# Mutating a nanobody against molybdopterin-guanine dinucleotide biosynthesis protein B

The target, molybdopterin-guanine dinucleotide biosynthesis protein B from a Candidatus Competibacteraceae bacterium, is represented by this sequence: MLLPAKTPVLGFVAPSGTGKTTLLKEVVRLLSEAGLRVGVIKQARDDFDLDRPGKDSYKLRKAGVERLLLASEKQSGLIIEQLEPHEPELTELLTLLDLEALDLVLVEGFRDCDFPKIELIRQSLATARYPVDPAIIAVATDSELTAGLATGLPKLDINQPVLVAEFIRDWMQQ

The starting binder is a nanobody (VHH) of 113 residues: QVQLQESGGGLVQAGGSLRLSCAASGNTFKFSSMGWYRQAPGKEREFVAAIGYYGKTIYADSVKGRFTISRDNAKNTVYLQMNSLKPEDTAVYYCASSSGDYWGQGTQVTVSS

In silico complex, binder last:
Amino acid sequence: MLLPAKTPVLGFVAPSGTGKTTLLKEVVRLLSEAGLRVGVIKQARDDFDLDRPGKDSYKLRKAGVERLLLASEKQSGLIIEQLEPHEPELTELLTLLDLEALDLVLVEGFRDCDFPKIELIRQSLATARYPVDPAIIAVATDSELTAGLATGLPKLDINQPVLVAEFIRDWMQQ
Amino acid sequence: QVQLQESGGGLVQAGGSLRLSCAASGNTFKFSSMGWYRQAPGKEREFVAAIGYYGKTIYADSVKGRFTISRDNAKNTVYLQMNSLKPEDTAVYYCASSSGDYWGQGTQVTVSS
């Protein structure tokens, strides 16, 4: 449940190799240039590493620190060790972002979670059938829509991030 | 791990009704969207209905007005109420998560004339 947050949350979902991160980067840039305060949540693989051995922060975490906050004049970073591993839940991650400080949160991943999403489809990768998801609000594609998508969904050009950003701004005002 | 188990299939006369259930097990299946798909012999699997965790639904045109998808989140169970069944509804019915990562083994529905 993403209620009662005032800040809209919108996902980007696609198979690997579709260019999801590339599109998201351009959309974030365009929205930020338009004055929006944008947050991003990205579902990462289990093998990612935020830190390097030898740094003071790394040493503190290995000594047993559960939550480490690094702060400077320009930025802060929070590292939370999952002492009891569990799958991340989107609602928990949203509480970690100061939503009152943001106009929009964009999410990469969490395909199974029930929240509004734009689905990305490239013709070169259209051989897999995706289950229908009632949370899909638009399709960004370089081709005709594939079977199984609901009739009447807005179709966006995946190669024109400006149009995707404009769609997002219009959606936010609803 | 998430496991999906369908039940409620069977033989029914045209015009009849059946209610399918899909029980989900596993600790991580919160907030998920779920759906029903079907596959008749010699045909590709096709979409039937889907429901979000918070209740938004979508239906294939061929079943609108006849089928109703619902869910009981406390029981981690999704239902498909199938009314006014036709012989062309005969298929194996599968439940699945919206990612496509989790599918049940299927339950047979046979509608006789």

Residues are numbered sequentially along each chain, without an antibody numbering scheme. The site consists mostly of target loops, with a charged stretch around R111, D112 and D114 and a more hydrophobic one around P131, V132 and P134. The nanobody meets them with its binding loops, CDR1, CDR2 and CDR3, and its framework residues Y37 and F47.

All structures and binding effects here are inferred by computation, not observed. Each mutant is made from and compared with the current lead, initially the starting design.

## S99V

S99V in CDR3 is predicted to be very harmful. S99 rests against target R111 and hydrogen-bonds to target D112 through its backbone and side chain. Valine has no hydroxyl to offer that carboxylate, which may explain why the mutant has no reliable modelled pose.

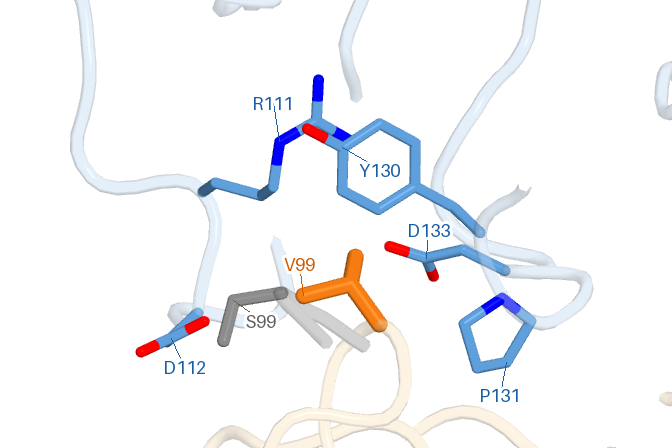
S99V near target R111, D112 and D133, with the old side chain gray, the new one orange and target residues blue. Here and below, any dashes link polar atoms that lie close in one sampled model; only those that persist from model to model count as bonds in the text.

## G100A

With G100A, computed binding goes down. This CDR3 glycine only grazes target P131, and the mutant's placement is uncertain, so contacts do not explain the loss. The loop may need a backbone shape that glycine adopts more easily.

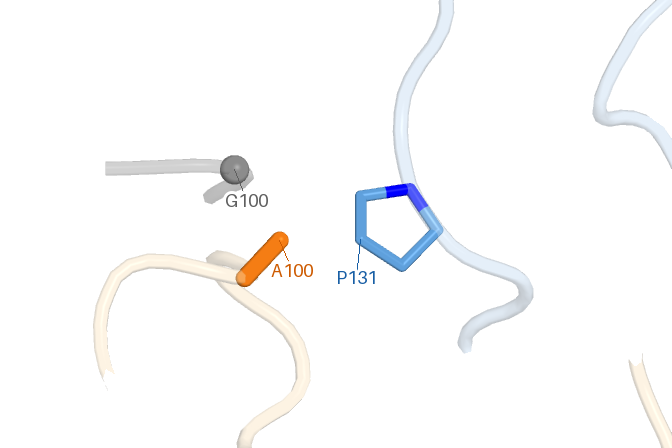
G100A beside target P131.

## A50D

The A50D mutant scores far below the current lead. In CDR2, the methyl group of A50 lies against target P134. Aspartate yields no dependable complex, plausibly because burying a charge against a nonpolar ring is costly.

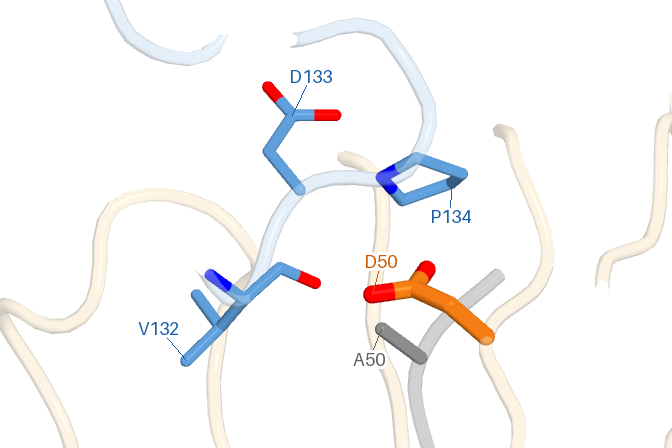
A50D with target V132, D133 and P134.

## Y53F

Y53F is predicted to be harmless but brings no gain, so it is not kept. Either ring at this CDR2 position lies against target D114, and the hydrogen bond to that residue comes from the binder's backbone. The tyrosine hydroxyl therefore appears dispensable.

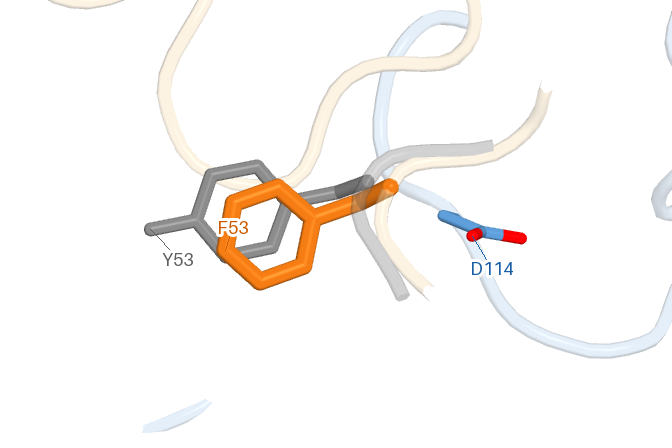
Y53F beside target D114.

## S99Y

The modelled interface deteriorates sharply with S99Y, and no convincing pose emerges. Tyrosine retains a hydroxyl but carries it at the end of a bulky ring, probably too far out to reproduce serine's bond to target D112.

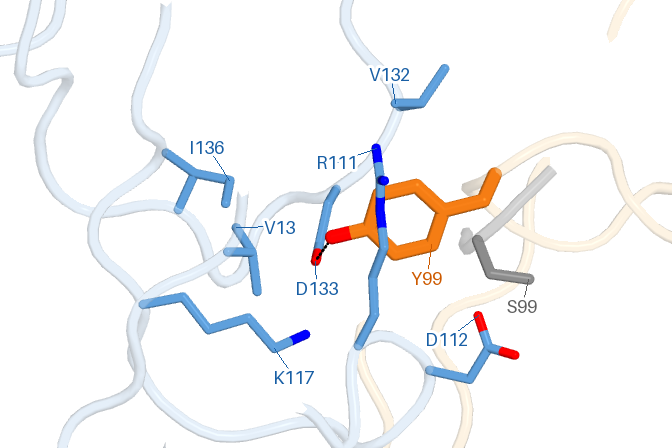
S99Y among target residues including R111, D112 and D133.

## F31W

F31W leaves computed binding about level, and the lead keeps phenylalanine. This CDR1 position retains its backbone-to-backbone hydrogen bond with target D114, while the larger ring adds contact with target T91. An extra contact need not make a better design.

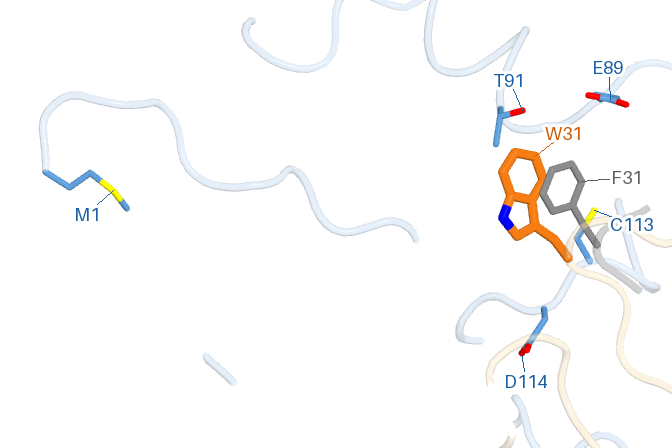
F31W near target T91, C113 and D114.

## S97H

S97H scores below the current lead. The CDR3 serine hydrogen-bonds to target D112, whereas the mutant cannot be placed with confidence. Histidine can also donate a hydrogen bond, but its ring may not fit the same geometry.

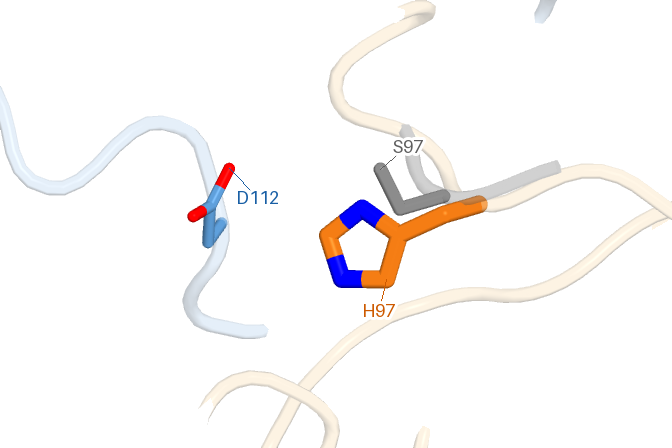
S97H beside target D112.

## S33G

Computed binding falls with S33G, and the pose becomes uncertain. S33 in CDR1 pairs its backbone with that of target D112. Glycine could make the same bond in principle, so the cost may come from added flexibility.

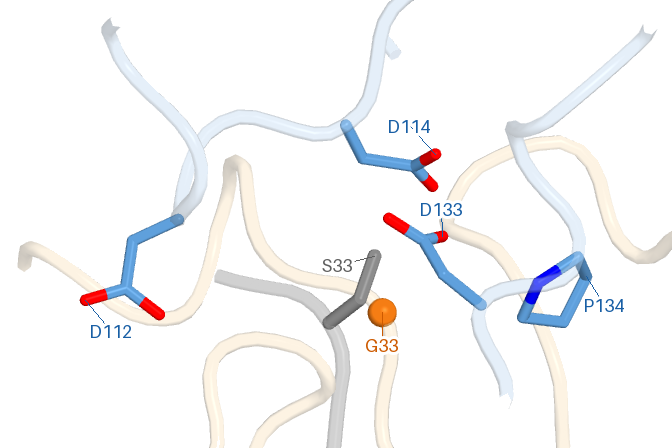
S33G with target D112, D114, D133 and P134.

## I51D

I51D is predicted to do considerable harm. I51 in CDR2 hardly reaches target P134, so lost contact is an unlikely cause. The mutant has no well-defined pose, perhaps because a charge disturbs the nanobody's own packing beneath the loop.

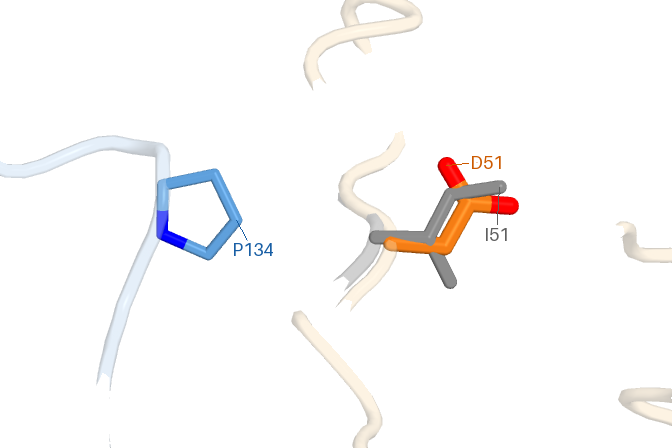
I51D near target P134.

## S98Y

S98Y sends computed binding steeply down. S98 in CDR3 hydrogen-bonds to the backbone of target R111, bonds through its own backbone to target D112, and touches target D133. Tyrosine gives no trustworthy pose, suggesting that this space cannot take a large aromatic ring.

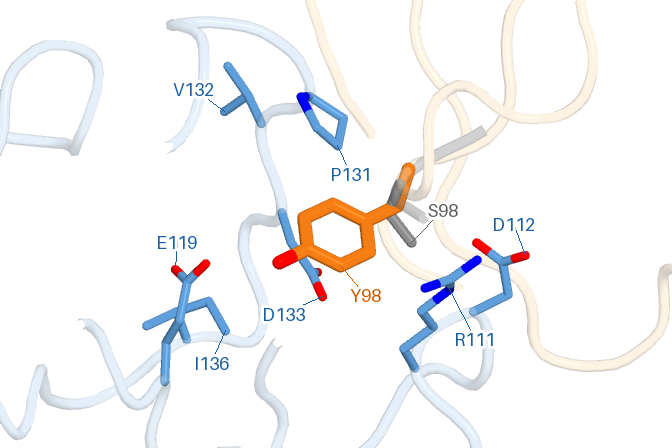
S98Y among target residues including R111, D112 and D133.

## I58F

With I58F, the modelled interface deteriorates. I58 in CDR2 sits against target V132 and P134, while the mutant's placement is unresolved. Phenylalanine is also hydrophobic, so size or shape is the likelier problem.

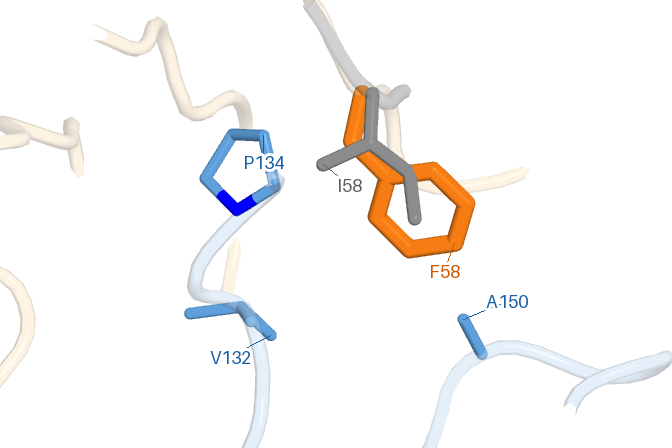
I58F with target V132, P134 and A150.

## S32I

With S32I, the modelled interface improves, and this mutant becomes the current lead. Serine at this CDR1 position scarcely meets target D112, but isoleucine packs against it, and neighboring binder F31 gains contact with target L2. The larger side chain seems to fill spare room without sacrificing a hydrogen bond to the target.

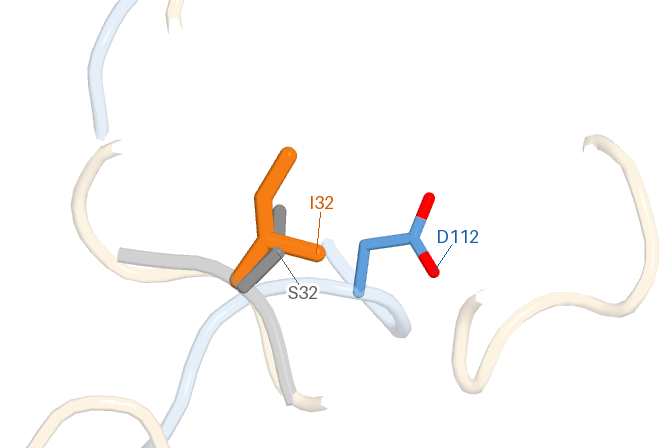
S32I beside target D112.

## S98P

S98P scores far above the current lead and is carried forward with S32I. Proline keeps the backbone hydrogen bond to target R111 and the contact with target D133. It gives up the backbone bond to target D112 but now nestles against both R111 and D112. Elsewhere, binder Y54 and K56 lose their packing against target M1 and P134, respectively.

Proline's compact ring may fit where tyrosine's could not, and its restricted backbone may hold CDR3 in a suitable shape.

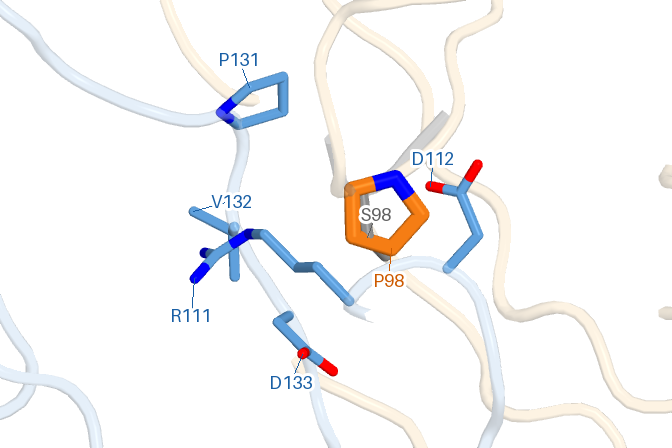
S98P near target R111, D112 and D133.

## S97I

S97I is predicted to be harmful. Isoleucine touches target D112 but cannot make serine's hydrogen bond to it. Together with S97H, this suggests that position 97 needs a small donor, even though isoleucine suits position 32 against the same aspartate.

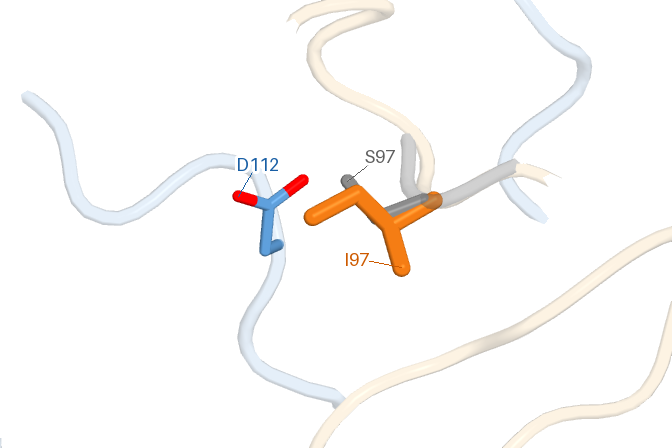
S97I beside target D112.

## G100R

Computed binding goes down with G100R. Glycine's faint touch on target P131 gives way to an arginine with no stable target partner. Binder Y37 loses its packing against target P131 and its bond to the backbone of target V132, and binder S33 loses contact with target P134.

Binder Y54, K56 and I58 gain contacts with target M1, P134 and V132, respectively, but apparently these do not compensate. As with alanine, a side chain here may distort the loop.

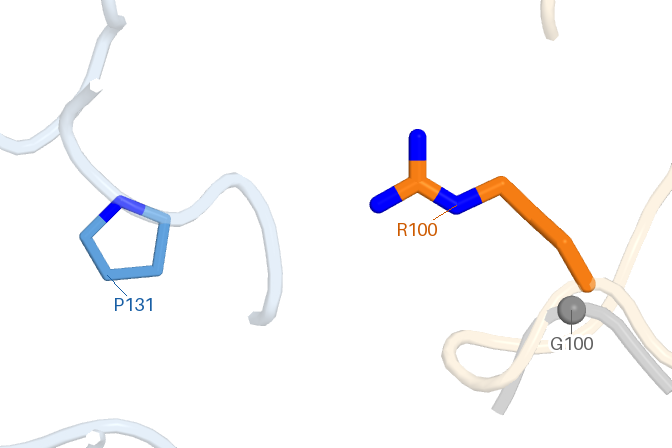
G100R near target P131.

## K56D

The K56D mutant scores below the current lead. K56 in CDR2 donates a hydrogen bond to the backbone of target P134, whereas aspartate only brushes that residue. It probably lacks both the reach and the donor group that a backbone carbonyl requires.

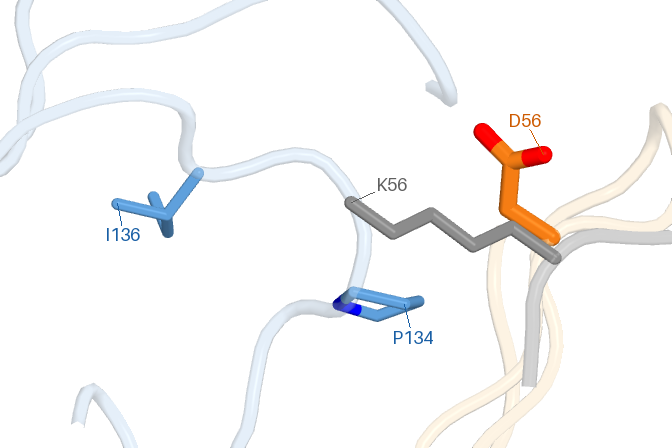
K56D with target P134 and I136.

## S99I

S99I makes the modelled interface deteriorate badly. In the current lead, S99 still bonds to target D112 through its backbone and hydroxyl, and the mutant has no credible pose. As with valine and tyrosine, the likely cost is replacing a well-placed hydroxyl with bulk.

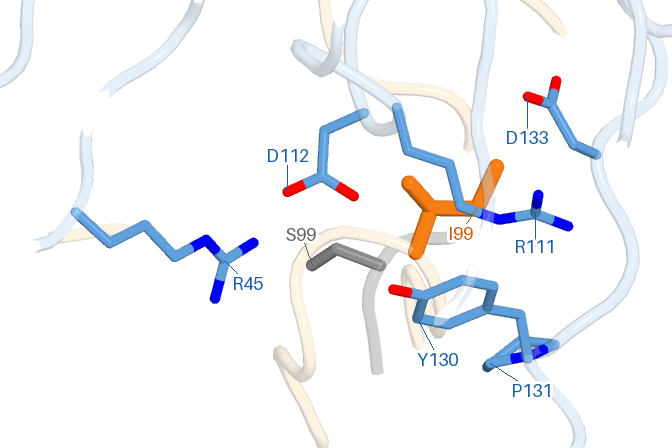
S99I laid onto the earlier design's pose, near target R45, R111 and D112.

## K56F

With K56F, computed binding drops a long way. Phenylalanine rests against target P134 but loses the hydrogen bond to its backbone. Both replacements at position 56 point to the value of that bond, though the contacts do not explain why this loss is the larger.

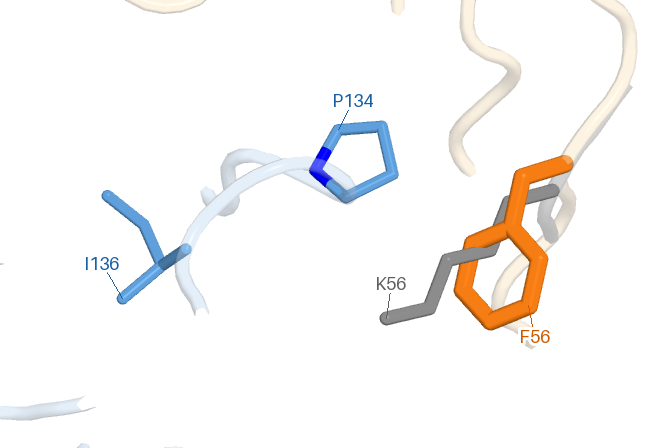
K56F with target P134 and I136.

## The final design: S32I and S98P

The best design carries S32I and S98P, and its confidently modelled complex scores far above the start. In it, binder D101, originally near the like charge of target D112, forms a salt bridge with target R45, a change that cannot be assigned to either mutation alone.

Final sequence: QVQLQESGGGLVQAGGSLRLSCAASGNTFKFISMGWYRQAPGKEREFVAAIGYYGKTIYADSVKGRFTISRDNAKNTVYLQMNSLKPEDTAVYYCASPSGDYWGQGTQVTVSS

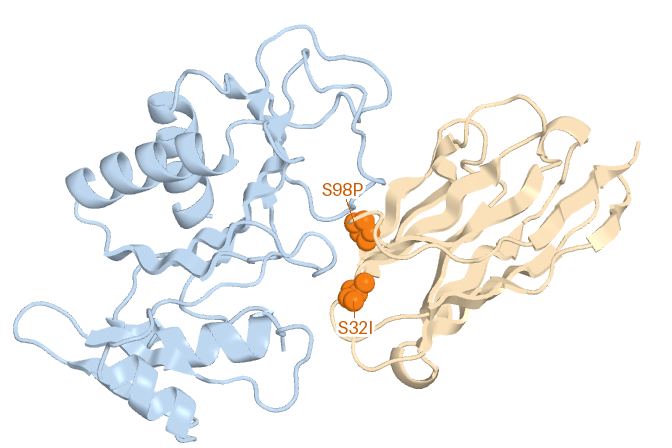
The final complex, with the target pale blue, the binder pale orange and the side chains from S32I and S98P as orange spheres.

## What this target wants from a binder

The predictions favor an interface centered on target D112, with small hydroxyl donors at binder positions 97 and 99, isoleucine packing at 32, proline at 98, and a backbone bond from S33. Target D114 is held by the backbones of binder F31, Y53 and Y54, and the aromatic swaps tried at 31 and 53 are tolerated.

Along target P131 to P134, the models favor keeping the nonpolar contacts of binder Y37, F47, a small A50 and an aliphatic I58. Binder Y37 and the long K56 side chain add hydrogen bonds to the target backbone.

The predictions argue against larger side chains at binder positions 97 and 99, aromatic rings at 56, 58 and 98, and aspartate at 50, 51 or 56. They also favor keeping glycine at 100 and avoiding it at 33.